User: What surface of the Helicobacter pylori F0F1 ATP synthase subunit delta is this minibinder to cover?

Target: MQDLKVIANHYTKALKNHTKGDLALLEEIIMGLKNVAEAIKLHKLNRVLAYVSLKVKKEIVFEILEKITSTKACSVLKPVMEVVLKNNRLEMLELIIQDLSFDSKKTLEAT

Starting binder: QEEEEEEEEEEEEEEELEEELAKLITQLGLLIAIVRIIIKKGGGPNPGARKAIALLLEVLATDIEEIIEVLKALAEA

Folding the sequences together gives this model.
Amino acid sequence: MQDLKVIANHYTKALKNHTKGDLALLEEIIMGLKNVAEAIKLHKLNRVLAYVSLKVKKEIVFEILEKITSTKACSVLKPVMEVVLKNNRLEMLELIIQDLSFDSKKTLEAT
Amino acid sequence: QEEEEEEEEEEEEEEELEEELAKLITQLGLLIAIVRIIIKKGGGPNPGARKAIALLLEVLATDIEEIIEVLKALAEA
């Protein structure tokens, strides 16, 4: 319940810290996460992933990242997705995307 | 004047269809790559891997049907 939002916020903070204020990289990461979440949803991959081992899950998700995100975004997102997969928290991707998108909009408005 | 507007509208429609086709082909390539990963790493007689492939084949069929529809639309243009 509320624990998912707290955990998603931790991932969001880790991602933002990694970008170190580079708004262009942050935008690439947000788009990359959206593309990955859409691919998982549209192709019903959450069902597919439930039938395979963690090792296979990582290879599938990394293949998706490599094909649909930029090289910079891919390198940042791989460690995060590995943790998400280890903890079986794929549903949190949408929460992370919401947090990142809201913070990006808030930053632009504050300046 | 009418001929110019009609030509411009057809150009936009063809560009939209070509973008949709490229997206669907990219999705097809991704799905095939995922099937190959499961076959290669699933290893041996594994009911889970076979179930995963069956689900992916259903998604592949849908993607192929969408590709066919876009190709039909392009052929009419």
């Amino acid at each position: 319940m509320q624990d998912l939002k707290v955990i998603a916020n931790h991932y969001t903070k880790a991602l933002k810290n990694h970008t170190k204020g580079d708004l262009a990289l942050l935008e690439e990461i947000i788009m990359g996460l959206k593309n990955v979440a859409e691919a998982i949803k549209l192709h019903k991959l959450n069902r597919v992933l439930a039938y395979v081992s963690l090792k296979v899950k990582k290879e599938i998700v990394f293949e998706i990242l490599e094909k649909i995100t930029s090289t910079k975004a891919c390198s940042v997102l791989k460690p995060v997705m590995e943790v998400v997969l280890k903890n079986n928290r794929l549903e949190m991707l949408e929460l992370i995307i919401q947090d990142l998108s809201f913070d990006s909009k808030k930053t632009l408005e504050a300046t | 004047q009418e001929e110019e507007e009609e030509e411009e509208e057809e150009e936009e429609e063809e560009e939209e269809l070509e973008e949709e086709l490229a997206k669907l082909i990219t999705q097809l390539g991704l799905l095939i790559a995922i099937v190959r990963i499961i076959i290669k790493k699933g290893g041996g007689p594994n009911p889970g891997a076979r179930k995963a492939i069956a689900l992916l084949l259903e998604v592949l069929a849908t993607d192929i049907e969408e590709i066919i529809e876009v190709l039909k639309a392009l052929a009419e243009a």

Reply: The site is a mostly helical patch between target Glu38 and Ile68, mixing hydrophobic and charged side chains. All structures and binding outcomes here are computed, not measured. The starting binder, our first baseline, has no reliable pose, so its contacts are unknown.

User: Is the binder mutant with p.Glu3Phe and p.Lys51Ala a predicted improvement?

Reply: No, it's about on par, and the baseline stays. There is still no dependable pose to interpret.

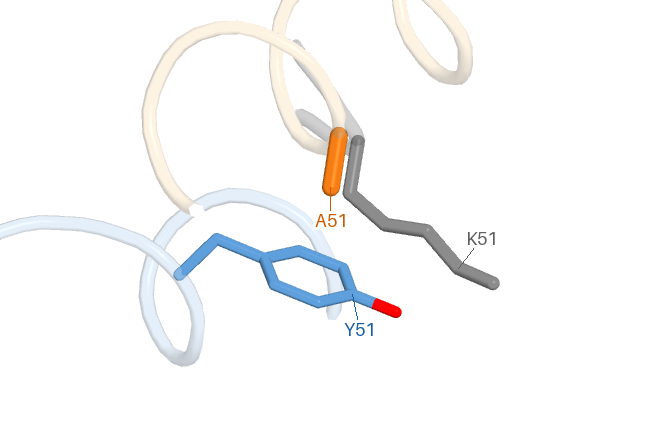
Binder p.Lys51Ala is shown with target Tyr51, with the old side chain gray, the new one orange and target residues blue. Here and below, any dashes link polar atoms that lie close in one sampled model; only those that persist from model to model count as bonds in the text.

User: Do p.Leu31Asn and p.Ala52Met, one in each binder helix, tighten predicted binding?

Reply: No, predicted binding is weaker, so both are dropped. Neither design docks reliably, so contacts cannot explain why.

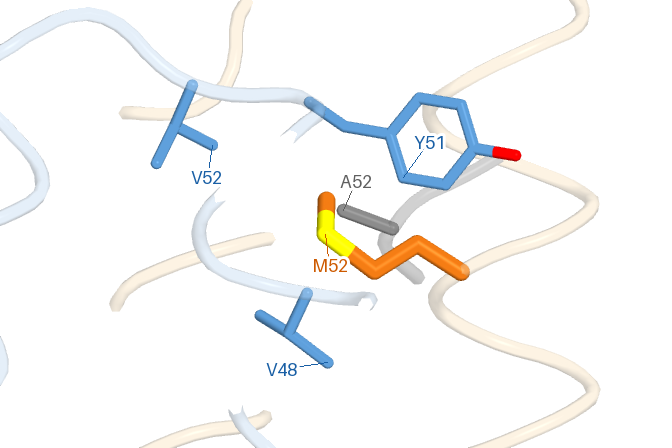
Binder p.Ala52Met is shown with target Val48, Tyr51 and Val52.

User: Do p.Ala33Gln, p.Lys41Thr, p.Gly48Tyr and p.Lys51Met compromise recognition?

Reply: Yes, predicted recognition suffers, and the baseline stands. With the pose still unsettled, the cause is unclear.

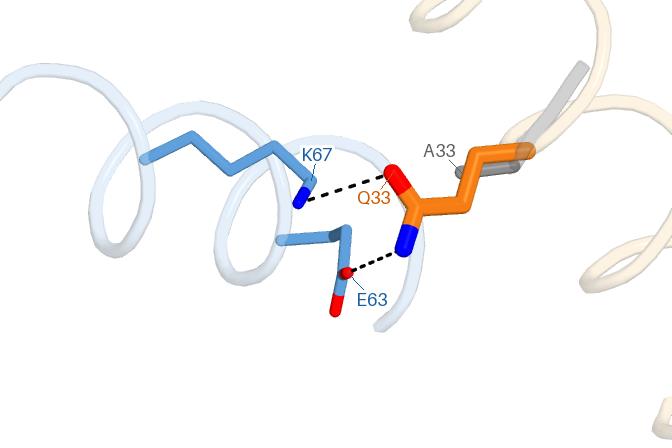
Binder p.Ala33Gln is shown with target Glu63 and Lys67.

User: Is the mutant with p.Glu2Thr, p.Lys41Arg and p.Val59Ala an improvement?

Reply: Yes, it's a predicted improvement and becomes the baseline. A credible pose appears: binder Arg41, in the first helix, rests against target Val56 and forms a salt bridge with Glu59, despite the like charge of nearby Lys55. Binder Ala59 grazes target His43, while Thr2 makes no lasting contact. The salt bridge may help seat the helix, though no edit is isolated.

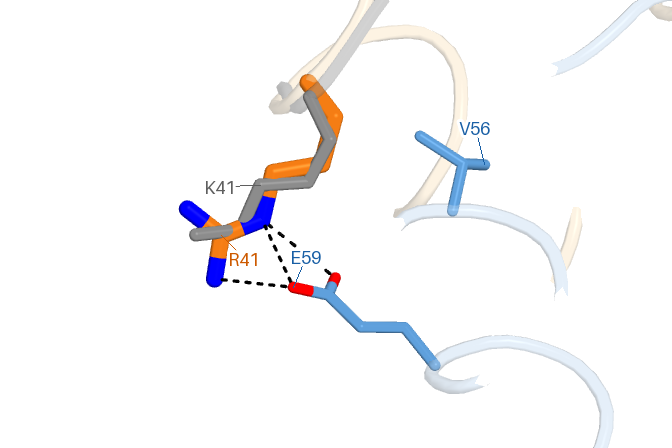
Binder p.Lys41Arg is shown with target Val56 and Glu59.

User: Besides Arg41's contacts, binder Ala33 meets target Glu63, while binder Lys51 and, faintly, Gly48 meet target Tyr51. Do p.Ala33Val, p.Arg41Met, p.Gly48Arg and p.Lys51Leu tighten modelled binding?

Reply: No, modelled binding is weaker, and the baseline stays. The pose becomes uncertain, perhaps partly because uncharged methionine cannot keep the salt bridge.

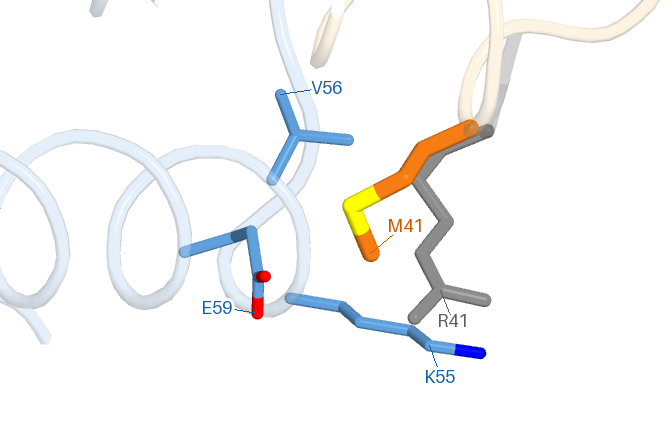
Binder p.Arg41Met is shown with target Lys55, Val56 and Glu59.

User: Binder Thr26 brushes target Ile68, and binder Ile34 nestles against target Leu45, Ile60 and Ile64. Do p.Thr26Val and p.Ile34Thr compromise recognition?

Reply: Yes, predicted recognition is compromised, and neither is kept. No clear pose remains. A smaller, polar threonine probably suits that hydrophobic cluster poorly, though the other edit may contribute.

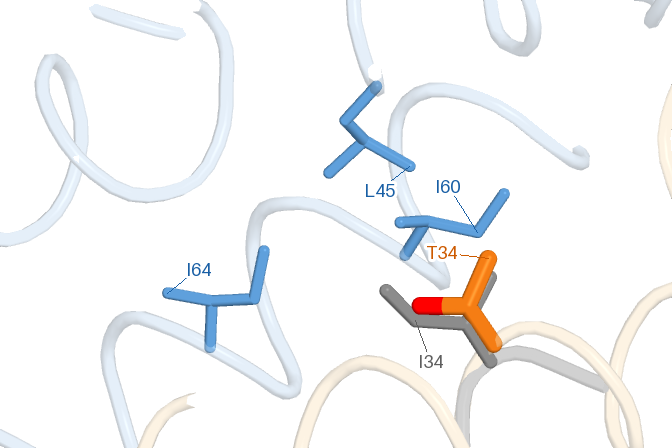
Binder p.Ile34Thr is shown with target Leu45, Ile60 and Ile64.

User: Binder Ile37 lies across target Glu59, Ile60 and Glu63, Arg41 pairs with target Glu59, and Gly48 skims target Tyr51. Are p.Ile37Gly, p.Arg41Asn and p.Gly48Ile an improvement?

Reply: No, they're a large predicted step backward and are discarded. Docking becomes unreliable. Glycine removes packing and can loosen a helix, while asparagine lacks arginine's charge and reach, so both plausibly contribute.

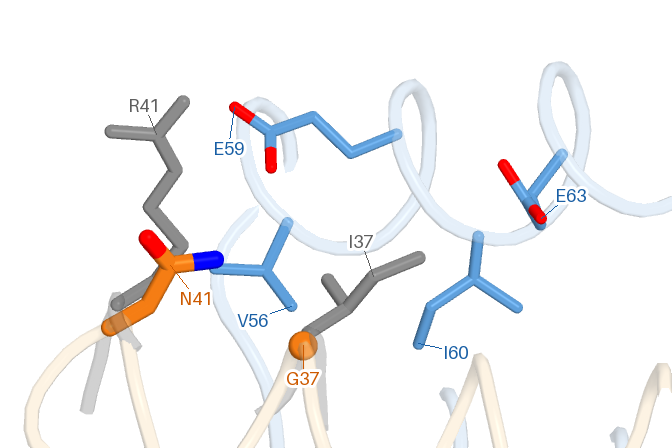
Binder p.Arg41Asn and p.Ile37Gly are overlaid on the baseline pose with target Val56, Glu59, Ile60 and Glu63.

User: Binder Glu3 has no stable contact, and Gln27 leans on target His43. Do p.Glu3Phe and p.Gln27Tyr tighten predicted binding?

Reply: Yes, predicted binding is far tighter, making this the baseline. Binder Tyr27 covers target Ala39, Leu42 and His43. Binder Asp63 gains packing and a hydrogen bond with that histidine, although Ile34 loses target Leu45. Since Phe3 finds no steady partner, the broad tyrosine ring is the likelier contributor.

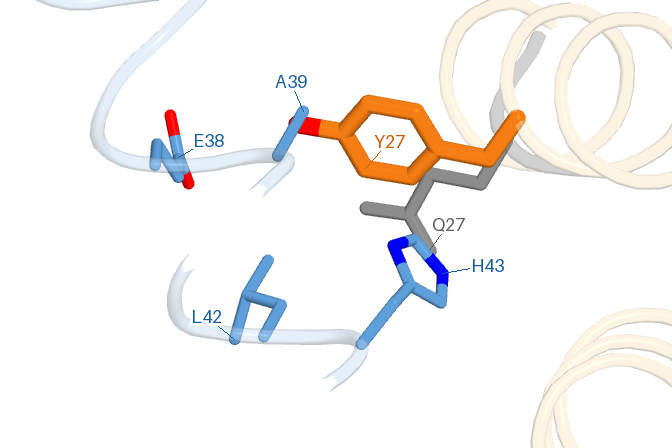
Binder p.Gln27Tyr is shown with target Glu38, Ala39, Leu42 and His43.

User: Binder Leu30 touches target Glu63, Ile64 and Lys67, Leu31 touches target His43, and Leu55 touches target Arg47, Val48 and Tyr51. Do p.Leu30Ile, p.Leu31Gln and p.Leu55Gln compromise recognition?

Reply: Yes, predicted recognition is badly compromised, so the leucines stay. The mutant has no trustworthy pose, possibly because polar glutamines disrupt hydrophobic packing from both helices.

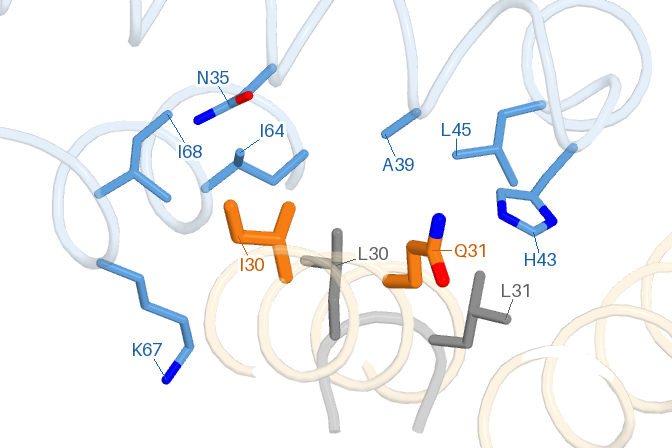
Binder p.Leu30Ile and p.Leu31Gln are shown with target residues including His43, Ile64 and Lys67.

User: Binder Glu11 and Glu19 lack steady contacts, while Gly29 and Gly48 just reach target Lys67 and Tyr51, respectively. Are p.Glu11Leu, p.Glu19Arg, p.Gly29Ser and p.Gly48Asn an improvement?

Reply: Yes, they're a predicted improvement, and all join the baseline. Binder Asn48 now rests on target Tyr51, Ser29 still only grazes target Lys67, and the other two remain unengaged. Fuller contact with the aromatic ring may help, as may replacing flexible glycines in helices.

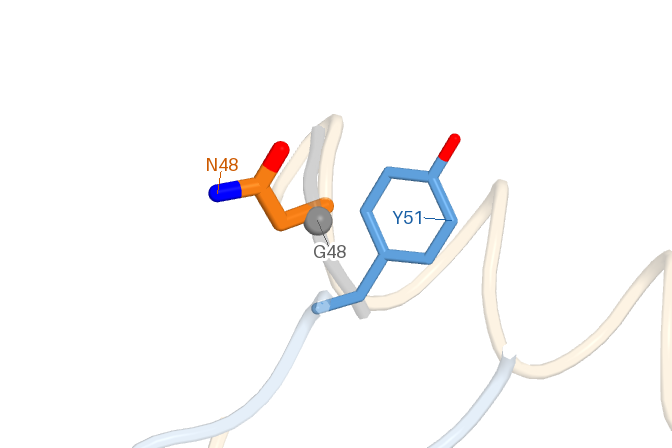
Binder p.Gly48Asn is shown with target Tyr51.

User: Binder Glu12 has no regular partner, while Ile37 spans target Glu59, Ile60 and Glu63. Do p.Glu12Pro and p.Ile37Arg tighten computed binding?

Reply: No, computed binding is far weaker, and the baseline holds. The pose is no longer defined. Arginine may fit poorly over target Ile60 despite the neighboring glutamates, and proline may distort the first helix.

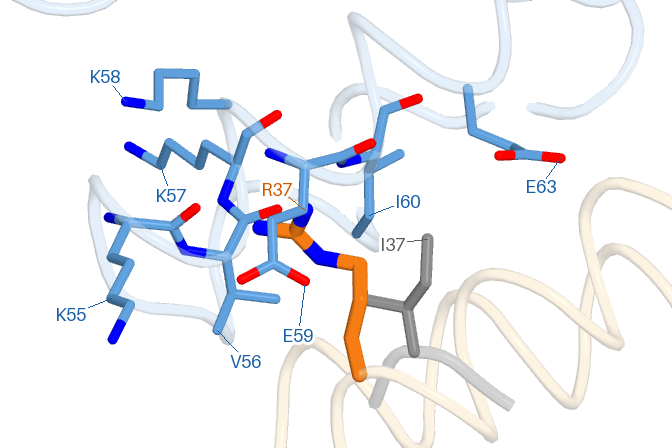
Binder p.Ile37Arg is overlaid on the baseline pose with target residues including Glu59, Ile60 and Glu63.

User: Binder Ile37 has those same contacts, Lys51 meets target Tyr51, and Val70 has no consistent partner. Do p.Ile37Arg, p.Lys51Ala and p.Val70Thr compromise recognition?

Reply: Yes, predicted recognition falls sharply, and none is kept. Docking is again uncertain, this time without proline, which strengthens the suspicion against Arg37 without isolating it.

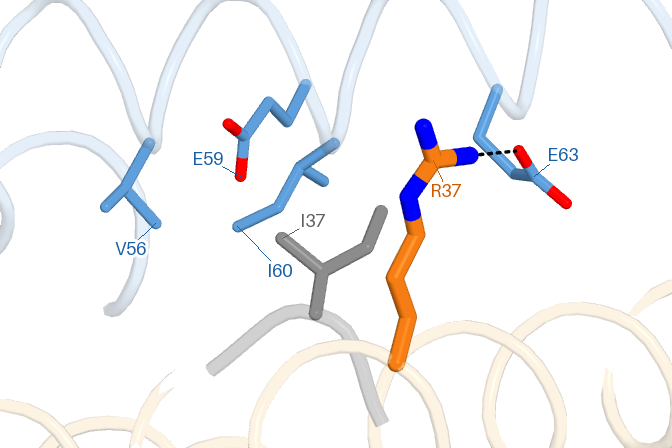
Binder p.Ile37Arg is shown with target Val56, Glu59, Ile60 and Glu63.

User: Binder Tyr27 covers target Ala39, Leu42 and His43, and Ile38 meets target Val52 and Ile60. Binder Glu12 and Lys72 lack stable contacts. Are p.Glu12Ser, p.Tyr27Ser, p.Ile38Val and p.Lys72Arg an improvement?

Reply: No, they're a large predicted step backward, leaving the baseline unchanged. Binder Ser27 hydrogen-bonds to target His43 but lacks the ring's packing, and Val38 scarcely reaches its partners. Binder Lys23 loses its salt bridge to target Glu38, while target His43 loses packing from binder Ala59 and the hydrogen bond from Asp63. The smaller side chains probably loosen the surrounding interface.

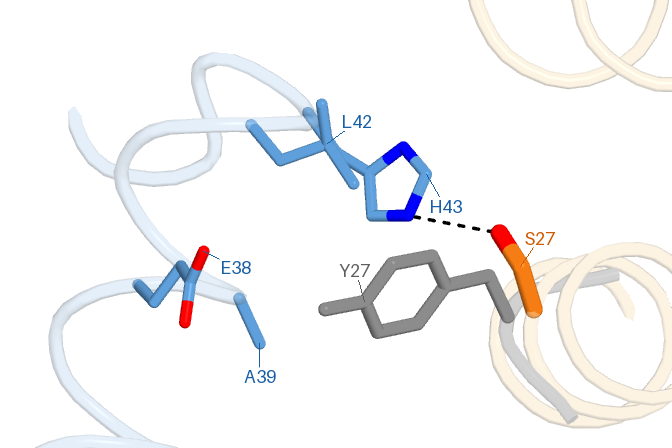
Binder p.Tyr27Ser is shown with target Glu38, Ala39, Leu42 and His43.

User: Binder Glu10 and Gly42 have no lasting contacts, Ala33 meets target Glu63, and Lys51 meets target Tyr51. Do p.Glu10Gly, p.Ala33Ser, p.Gly42Val and p.Lys51Ala tighten predicted binding?

Reply: Yes, this mutant is predicted to bind more tightly and becomes the baseline. Binder Ser33 adds a hydrogen bond to target Glu63, Val42 reaches target Val56, and Ala51 and Ala52 lie against target Tyr51. Gly10 stays unengaged. Binder Ile34 regains target Leu45, Ile38 loses target Val52, and Arg41 no longer sits close to target Lys55. The new hydrogen bond, added packing and reduced repulsion may share the credit.

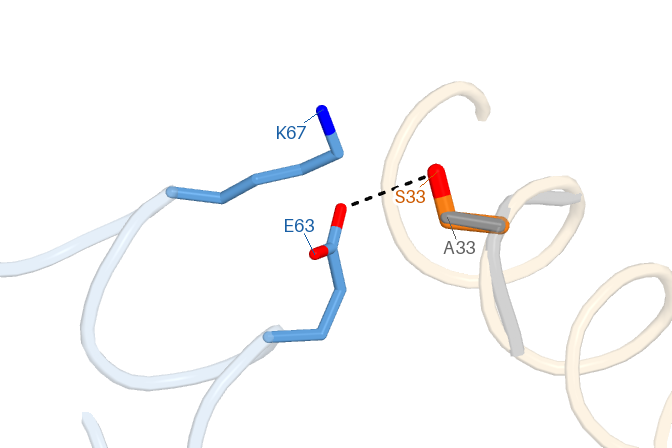
Binder p.Ala33Ser is shown with target Glu63 and Lys67.

User: Binder Leu30 contacts target Glu63, Ile64 and Lys67, and Ile34 contacts target Leu45 and Ile60. Binder Asn48 and Leu55 share target Tyr51, with Leu55 also on target Arg47 and Val48. Do p.Leu30Val, p.Ile34Val, p.Asn48Val and p.Leu55Ser compromise recognition?

Reply: Yes, predicted recognition is severely compromised, and the baseline stays. No convincing pose survives, plausibly because shortening three hydrophobic side chains leaves gaps.

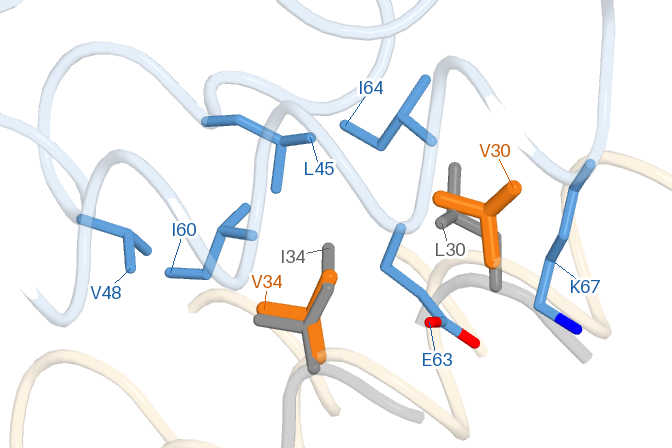
Binder p.Leu30Val and p.Ile34Val are shown with target residues including Leu45, Ile60, Ile64 and Lys67.

User: Binder Ile34 sits on target Leu45 and Ile60, Ala52 touches target Tyr51, and Asp63 hydrogen-bonds to target His43. Are p.Ile34Met, p.Ala52Trp and p.Asp63His an improvement?

Reply: No, they're a large predicted step backward and are dropped. The binder's placement becomes uncertain. Tryptophan may crowd the interface, methionine may fit less snugly, and histidine may forfeit the hydrogen bond.

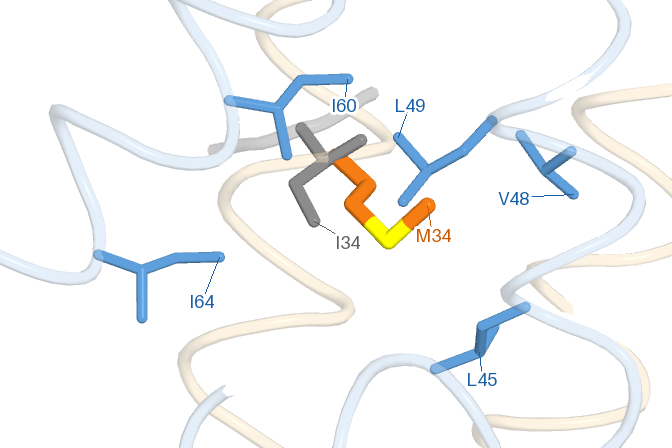
Binder p.Ile34Met is shown with target residues including Leu45, Ile60 and Ile64.

User: Which design is best overall, and what does this target want?

Reply: The best carries p.Glu2Thr, p.Glu3Phe, p.Glu10Gly, p.Glu11Leu, p.Glu19Arg, p.Gln27Tyr, p.Gly29Ser, p.Ala33Ser, p.Lys41Arg, p.Gly42Val, p.Gly48Asn, p.Lys51Ala and p.Val59Ala. It has a confidently modelled interface and is predicted to bind far better than the start.

Its sequence is: QTFEEEEEEGLEEEEELERELAKLITYLSLLISIVRIIIKRVGGPNPNARAAIALLLEALATDIEEIIEVLKALAEA

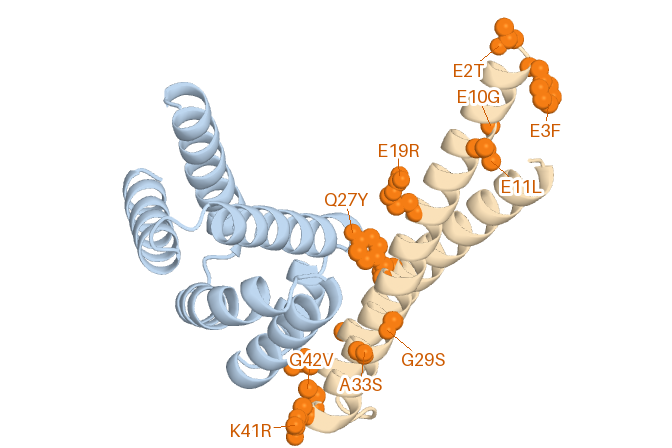
The whole final complex shows the target in pale blue, the binder in pale orange and side chains that differ from the start as orange spheres.

Because edits come in groups, individual preferences are inferences. The predictions favor a hydrophobic ridge of binder Leu30, Ile34, Ile37 and Ile38 over target Leu45, Ile60 and Ile64. Around target His43, they favor an aromatic ring at binder position 27, supported by Leu31, a small Ala59 and hydrogen-bonding Asp63. On the second helix, binder Leu55 and Leu56 cover target Val48, while compact Asn48, Ala51 and Ala52 accommodate target Tyr51.

At the rim, they favor complementary pairs: binder Lys23 with target Glu38, Ser33 with target Glu63, Arg41 with target Glu59, and Val42 with target Val56. They argue against shrinking the ridge, making it or Leu55 polar, removing the Tyr27 ring or the Arg41 charge, and adding bulk at binder position 52.